Designing a minibinder against a PadR family transcriptional regulator

The target was a bacterial transcriptional regulator of the PadR family.

Target sequence: MGDAPLSTPVFQILLSLADADLHGYAIIQDVAARTDGDVRLTASTLYAAVKRLLDADWIEELAPRERPPDDDARRRYYRLTPSGRRAVRTEARRLERLTAMARAKRVLPPLRPGDT

Starting minibinder: SEEIIEDAFSEAMDALDKYDELIEKGASEEEALKVTIKMFKEFLRLAKEKGGGDVEIEFNEEEETKEELKKDFKKMMKAMDKLFEEAMEKLEQ

Structure prediction before any mutation:
């Protein structure tokens, strides 16, 4: 996982967890909302990605006592680990460099003063 | 409702984790599939009783071969994905 670009599901899942601990369906909802429906994770895709991220120690599952109280009780919540936070930061910086190249090649318009 | 969808996701994750656990402990693939499919069938039965959607799933209730169990497992995963897709479409309304 380390040096390769992250897949879209992996990047989006880690990004959803960057500022909140979420259960699986909430991750699917957040990704769809942030991408205006361009990325719609299936349950199968989410499960496979979550298993890989747990195995990599990039995310961890909250213990039952750490979960928010609710009446439906058995939801599995995930949070970003320090390793996962480093991984999503590395990918975000890679994407930032790619957009800079696109701008230099005039695929994107130049930034205006104050556009940061 | 969203509660039924989240319960479905959590139960599916538990079932898939149980499959992996059984394999790690030395169970055969056939044994792990039987347990996993049983867990999922029970969830779908409960979700249907609560009015949890229009997912149409046909499962064999007789003793199954390994190939039949694999086919049922794939049906289970497709049904799960369809359930979540339909829930996402309703939220866009």
């Amino acid at each position: 996982m380390g040096d390769a670009p992250l897949s879209t599901p992996v990047f989006q899942i880690l990004l959803s967890l960057a500022d909140a601990d979420l259960h699986g369906y909430a991750i699917i909802q957040d990704v769809a909302a942030r991408t205006d429906g361009d990325v719609r994770l299936t349950a199968s895709t989410l499960y496979a990605a979550v298993k890989r991220l747990l195995d990599a120690d990039w995310i961890e599952e909250l213990a039952p006592r750490e979960r928010p109280p609710d009446d439906d009780a058995r939801r599995r919540y995930y949070r970003l680990t320090p390793s996962g936070r480093r991984a999503v930061r590395t990918e975000a910086r890679r994407l930032e460099r790619l957009t800079a190249m696109a701008r230099a090649k005039r695929v994107l318009p130049p930034l205006r003063p104050g556009d940061t | 409702s969203e509660e039924i969808i989240e319960d479905a996701f959590s139960e599916a994750m538990d079932a898939l984790d149980k499959y992996d656990e059984l394999i790690e402990k030395g169970a055969s693939e056939e044994e792990a599939l039987k347990v996993t499919i049983k867990m999922f069938k029970e969830f779908l039965r409960l979700a249907k009783e609560k009015g949890g959607g229009d997912v149409e799933i046909e499962f064999n209730e007789e003793e199954e071969t390994k190939e039949e169990l694999k086919k049922d497992f794939k049906k289970m995963m497709k049904a799960m994905d369809k359930l979540f897709e339909e829930a996402m479409e309703k939220l866009e309304q």

The complexes described here were modeled by computer, and every binding outcome is a prediction from those models, not a measurement.

The first round changed the binder's Ile5 to Val, Asp14 to Trp and Leu16 to Asn, all in helix 1. The variant was predicted to bind more weakly. Ile5 and Leu16 had rested against the target's Tyr25 and Tyr47, and Asp14 had formed a salt bridge with its Arg76. The variant could not be docked reliably, so its contacts were unknown. The starting design remained the template, the best design so far.

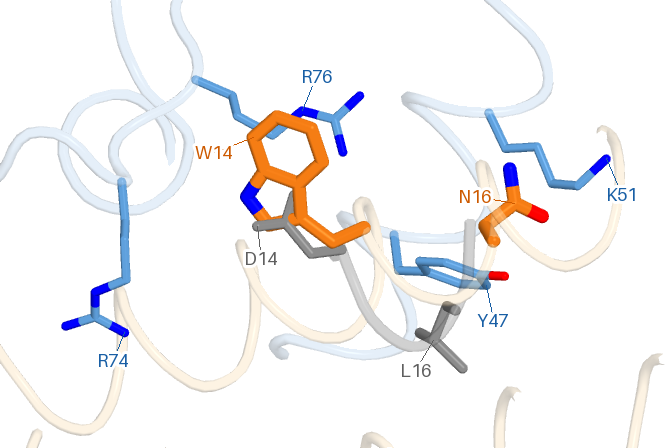
Leu16 to Asn and Asp14 to Trp near the target's Tyr47, Lys51, Arg74 and Arg76, with old side chains gray, new ones orange and target residues blue. These views use one predicted model apiece and draw its polar contacts as dashes; the text counts only contacts that most of the models share.

Next came Asp7 to Glu, Asp20 to Pro and Asp81 to Gln, and predicted binding was weaker. Asp7 had lain near the target's like-charged Asp72, Asp20 had paired with its Lys51, and Asp81, in binder helix 3, had hydrogen-bonded to its Ala43 and Ser44. No dependable pose emerged, and no single change could be blamed.

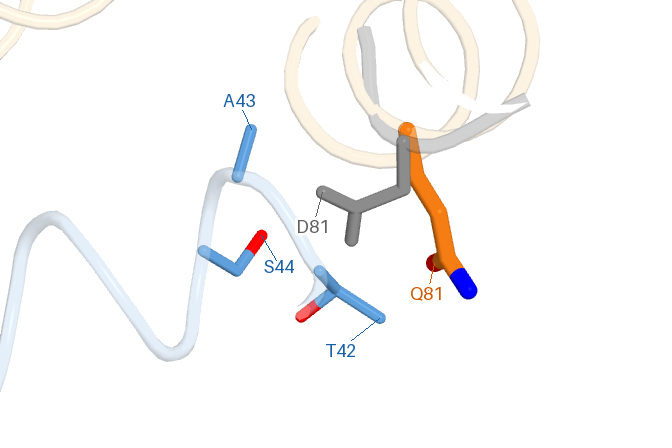
Asp81 to Gln beside the target's Thr42, Ala43 and Ser44, with the variant laid onto the template's pose.

Changing Asp14 to Pro alone also gave a design predicted to bind more weakly, again with an uncertain pose. Proline cannot pair with the target's Arg76, and it lacks the backbone NH that a helix needs, so it may have distorted helix 1.

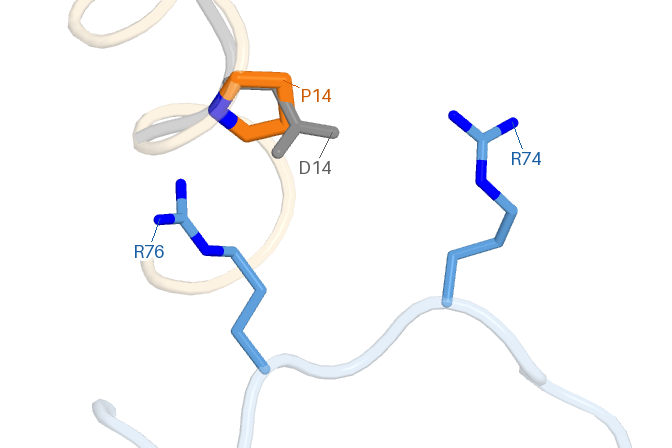
Asp14 to Pro near the target's Arg74 and Arg76, with the variant laid onto the template's pose.

With Met88 changed to Gln in helix 3, the binder was predicted to bind far more tightly. Methionine had packed against the target's Tyr25, Ile28 and Gln29, whereas glutamine only grazed Tyr25, Ile28, Ala32 and Arg40. The binder's Met13 also lost a backbone hydrogen bond to the target's Arg76. These contacts did not explain the gain, though a polar side chain may have suited this spot better. The variant became the template.

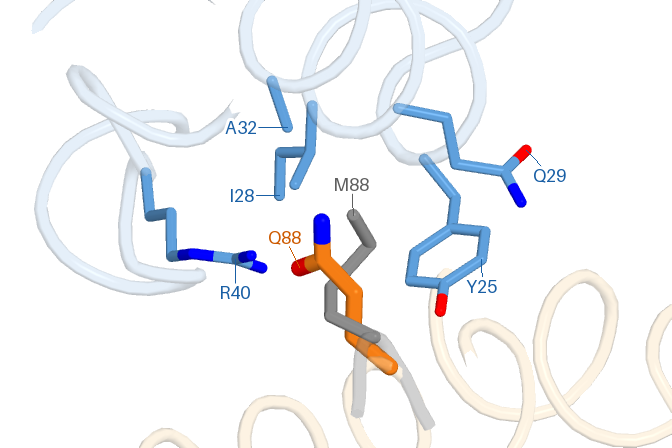
Met88 to Gln among the target's Tyr25, Ile28, Gln29, Ala32 and Arg40.

Val35 to Ile, in helix 2, left predicted binding about the same. Neither side chain made a lasting contact with the target, and the template was kept.

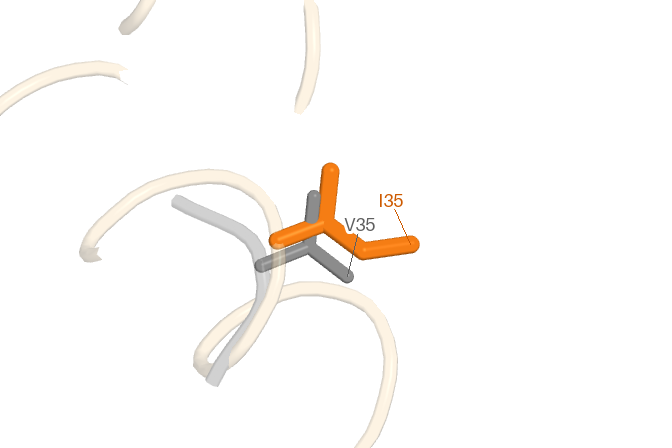
Val35 to Ile, with no target residue close enough to draw.

The following round changed Glu3 to Tyr, and the design was predicted to bind more weakly. Glutamate had only brushed the target's Arg75. Tyrosine lay against its Asp72 and hydrogen-bonded to Asp72 and Arg74, and the bond from binder Met13 to target Arg76 returned. The added contacts did not account for the result, but losing a negative charge beside an arginine-rich loop might have.

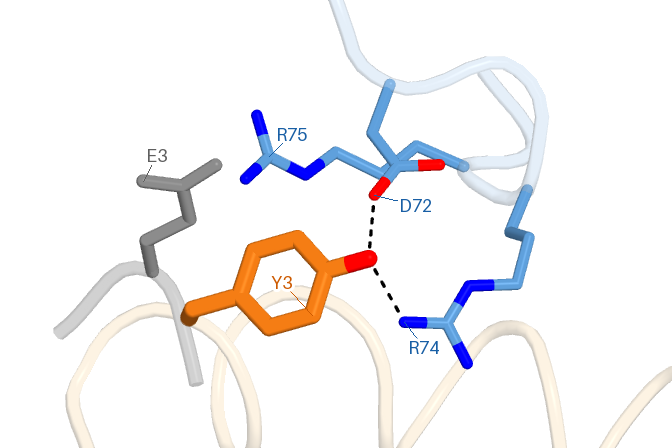
Glu3 to Tyr beside the target's Asp72, Arg74 and Arg75.

Ser10 to Asp, midway along helix 1, made predicted binding far weaker. Serine had lightly touched the target's Arg75 and Arg76, while aspartate pressed on Arg75 without forming a salt bridge. The binder's Phe9 lost the target's Tyr25, and its Asp17 lost a hydrogen bond to the target's Tyr47. The larger side chain had probably shifted the helix.

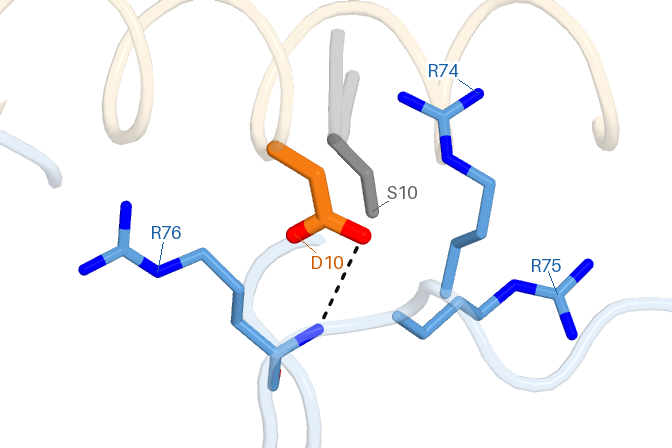
Ser10 to Asp against the target's Arg74, Arg75 and Arg76.

A variant combining Glu6 to Lys with Leu16 to Ile was predicted to bind far more weakly. Lysine kept glutamate's packing on the target's His23, Tyr25 and Arg75, but put a positive charge where a salt bridge to Arg75 had been. Isoleucine still met the target's Tyr47, without the former backbone hydrogen bond. The binder's Phe9 left the target's Tyr25, Ile28 and Ala43 for its Tyr47 and Tyr78, suggesting that the helix had slipped.

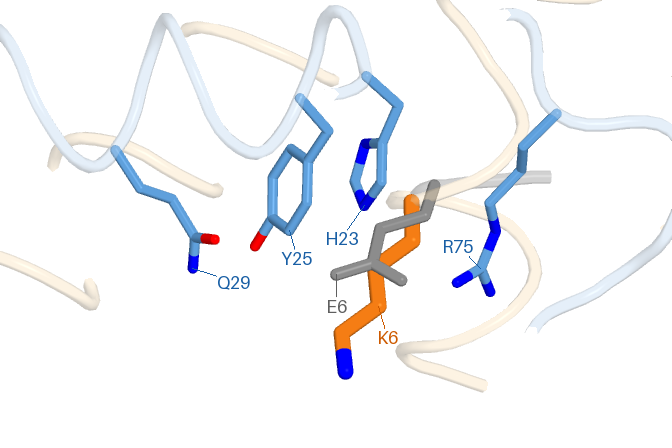
Glu6 to Lys near the target's His23, Tyr25, Gln29 and Arg75.

Glu6 to Thr, Met13 to Asp and Asp81 to Leu were then tried together. Binding was predicted to be far weaker, and the pose was unreliable. Threonine could not keep the salt bridge to the target's Arg75, aspartate put a charge where methionine had packed on its Tyr47, and leucine's side chain could not hydrogen-bond to its Ala43 and Ser44. Any of these might have contributed.

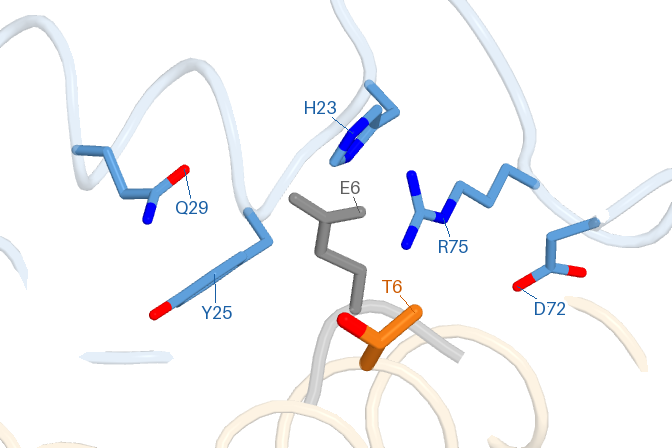
Glu6 to Thr near the target's His23, Tyr25, Gln29, Asp72 and Arg75.

Pairing Glu6 to Asn with Met77 to Gln produced a binder predicted to bind far more weakly. Asn6 packed only on the target's Arg75, giving up His23, Tyr25 and the salt bridge. In helix 3, Met77 had rested on the target's Ser44, whereas Gln77 hydrogen-bonded to its Tyr47. The binder's Phe9 again abandoned the target's Tyr25 and Ile28, a likely cost that could not be traced to either change.

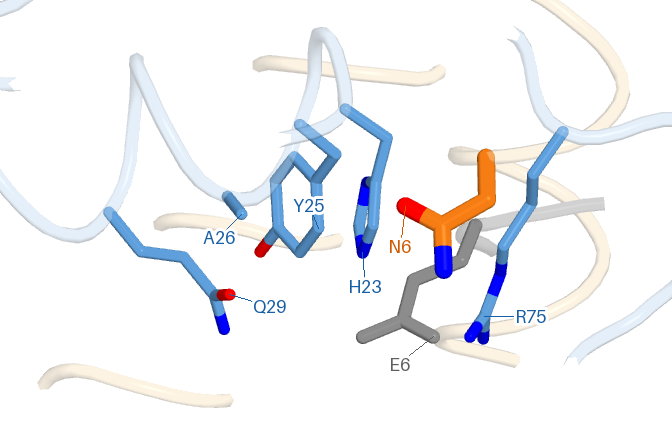
Glu6 to Asn near the target's His23, Tyr25, Ala26, Gln29 and Arg75.

The next round changed Glu6, Ser10 and Glu30 each to Ala. This design was predicted to bind more tightly and became the template. Ala6 packed on the target's Tyr25 and Arg75, Ala10 settled on Arg75, and position 30 stayed clear of the target. The binder's Glu2 gained packing on the target's Gln29, and its Glu3 a backbone hydrogen bond with Arg75. Small, helix-favoring side chains may have let helix 1 sit closer, although no change was isolated. Evidently the salt bridge from Glu6 was dispensable.

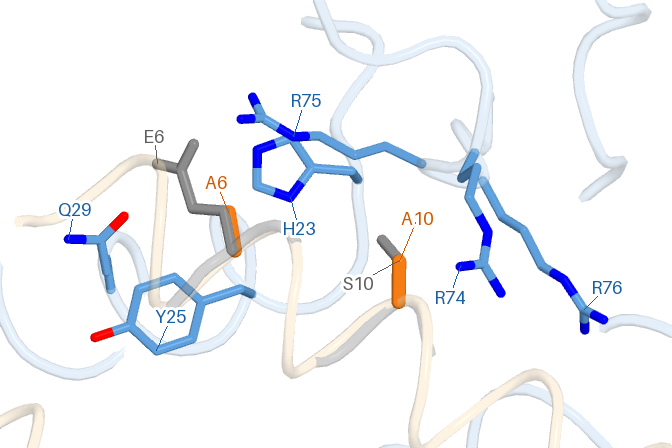
Glu6 to Ala and Ser10 to Ala facing the target's His23, Tyr25, Gln29, Arg74, Arg75 and Arg76.

When Ala10 was changed to Asn, the prediction was for far weaker binding. Asparagine kept the packing on the target's Arg75 and added a hydrogen bond to its Arg76 backbone, but the contacts just gained by the binder's Glu2 and Glu3 disappeared. Since neutral asparagine fared poorly like aspartate, size seemed to matter more than charge here.

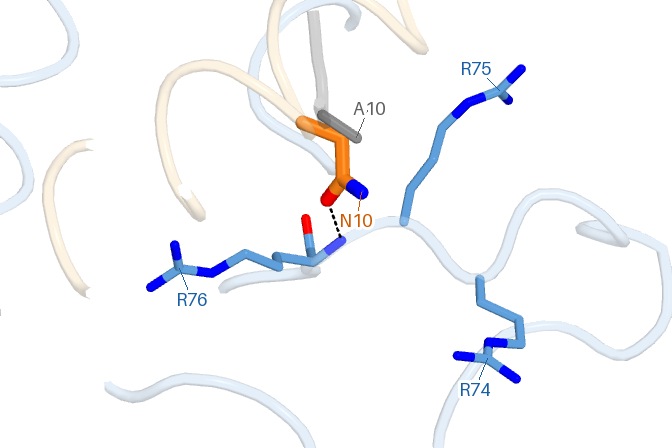
Ala10 to Asn against the target's Arg74, Arg75 and Arg76.

Asp7 to Gln together with Leu16 to Arg was likewise predicted to bind far more weakly. Despite its closeness to the target's Asp72, Asp7 had formed a salt bridge with Arg75, whereas glutamine merely packed on Arg74. Arg16 stayed on the target's Tyr47 but lost the backbone hydrogen bond, and the binder's Phe9 parted from the target's Tyr25. Both changes made the binder more positive, which plausibly suited this basic surface poorly.

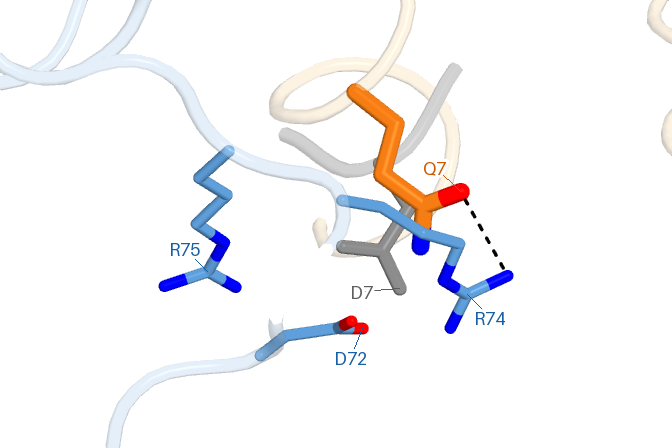
Asp7 to Gln beside the target's Asp72, Arg74 and Arg75.

Changing Glu2 to Ile and Phe9 to Met weakened predicted binding. Ile2 traded a hydrogen bond with the target's Gln29 for packing on its Tyr25. Phe9 had spanned the target's Gly24, Tyr25, Ile28, Ala43 and Leu46, but methionine reached only Tyr25 and Ala43. A flexible chain probably filled this hydrophobic site less well than a ring, though the lost hydrogen bond could also have mattered.

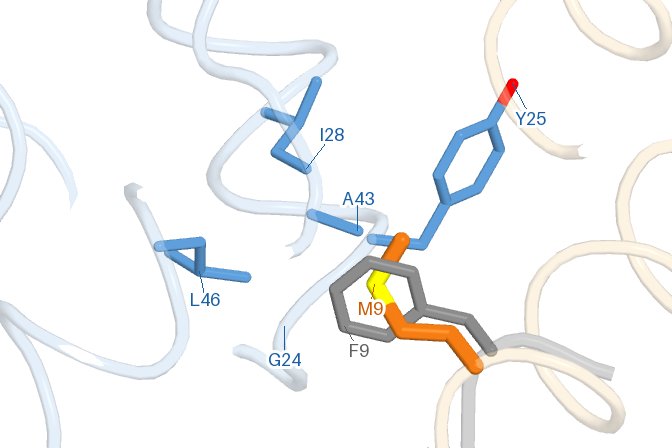
Phe9 to Met among the target's Gly24, Tyr25, Ile28, Ala43 and Leu46.

A design with Glu2 to Gln and Ala15 to Ile was predicted to bind more tightly, and both changes entered the template. Gln2 kept the hydrogen bond to the target's Gln29, with less packing, while position 15 made no persistent target contact before or after. The contacts offered no clear explanation, but isoleucine might have improved packing within the binder.

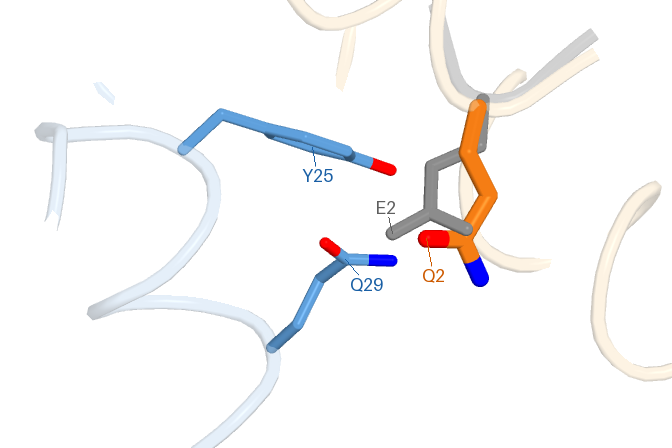
Glu2 to Gln near the target's Tyr25 and Gln29.

Met39 to Glu in helix 2, with Met76 to Ser in helix 3, made little difference to predicted binding. Neither binder position engaged the target steadily, before or after, and the template stood.

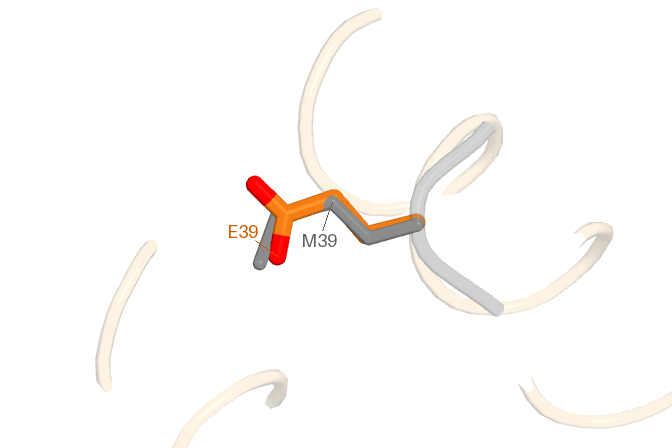
Met39 to Glu, with no target residue near enough to show.

With Asp14 to Asn, Lys74 to Gln and Glu86 to Lys, the binder was predicted to bind about as tightly as the template, which was retained. Asp14 by then only skimmed the target's Arg76, and asparagine hydrogen-bonded to its Arg74 backbone instead. The other two positions, in helix 3, stayed out of the interface. Position 14 apparently did not need its charge in this setting.

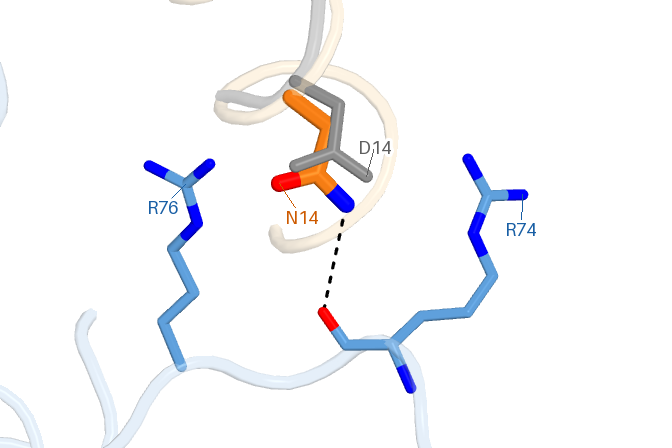
Asp14 to Asn near the target's Arg74 and Arg76.

The best design overall carried Glu2 to Gln, Glu6 to Ala, Ser10 to Ala, Ala15 to Ile, Glu30 to Ala and Met88 to Gln. It was predicted to bind far more tightly than the starting design, with a confidently modeled interface.

Best design: SQEIIADAFAEAMDILDKYDELIEKGASEAEALKVTIKMFKEFLRLAKEKGGGDVEIEFNEEEETKEELKKDFKKMMKAMDKLFEEAQEKLEQ

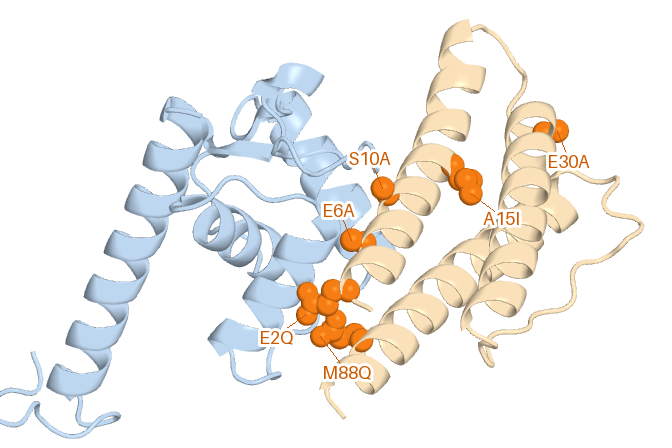
The whole final complex, with the target pale blue, the binder pale orange and side chains that differ from the start as orange spheres.

The predictions favored a binder whose first helix set an aromatic side chain, Phe9, against the target's Gly24, Tyr25, Ile28, Ala43 and Leu46. Around it they favored hydrophobic Ile5 on the target's Tyr25, Met13 and Leu16 on its Tyr47, and alanines at binder positions 6 and 10, against its Arg75. Acidic side chains met the target's positive charges: the binder's Glu3 and Asp7 paired with Arg75, Asp17 with Lys51 and Arg76, Asp20 with Lys51, and Glu92 with Arg40.

In binder helix 3, Met77 and Met80 packed on the target's Ser44, and Asp81 hydrogen-bonded to its Ala43 and Ser44. Glutamine was favored at binder position 88, where it finally hydrogen-bonded to the target's Tyr25, and at position 2, where it reached the target's Gln29. Many of these preferences rested on modeled contacts or combined changes alone. The predictions argued against Asp or Asn at binder position 10, Tyr at 3, proline within helix 1, added positive charge on its binding face, and changes that drew Phe9 out of its site, even when they brought new hydrogen bonds.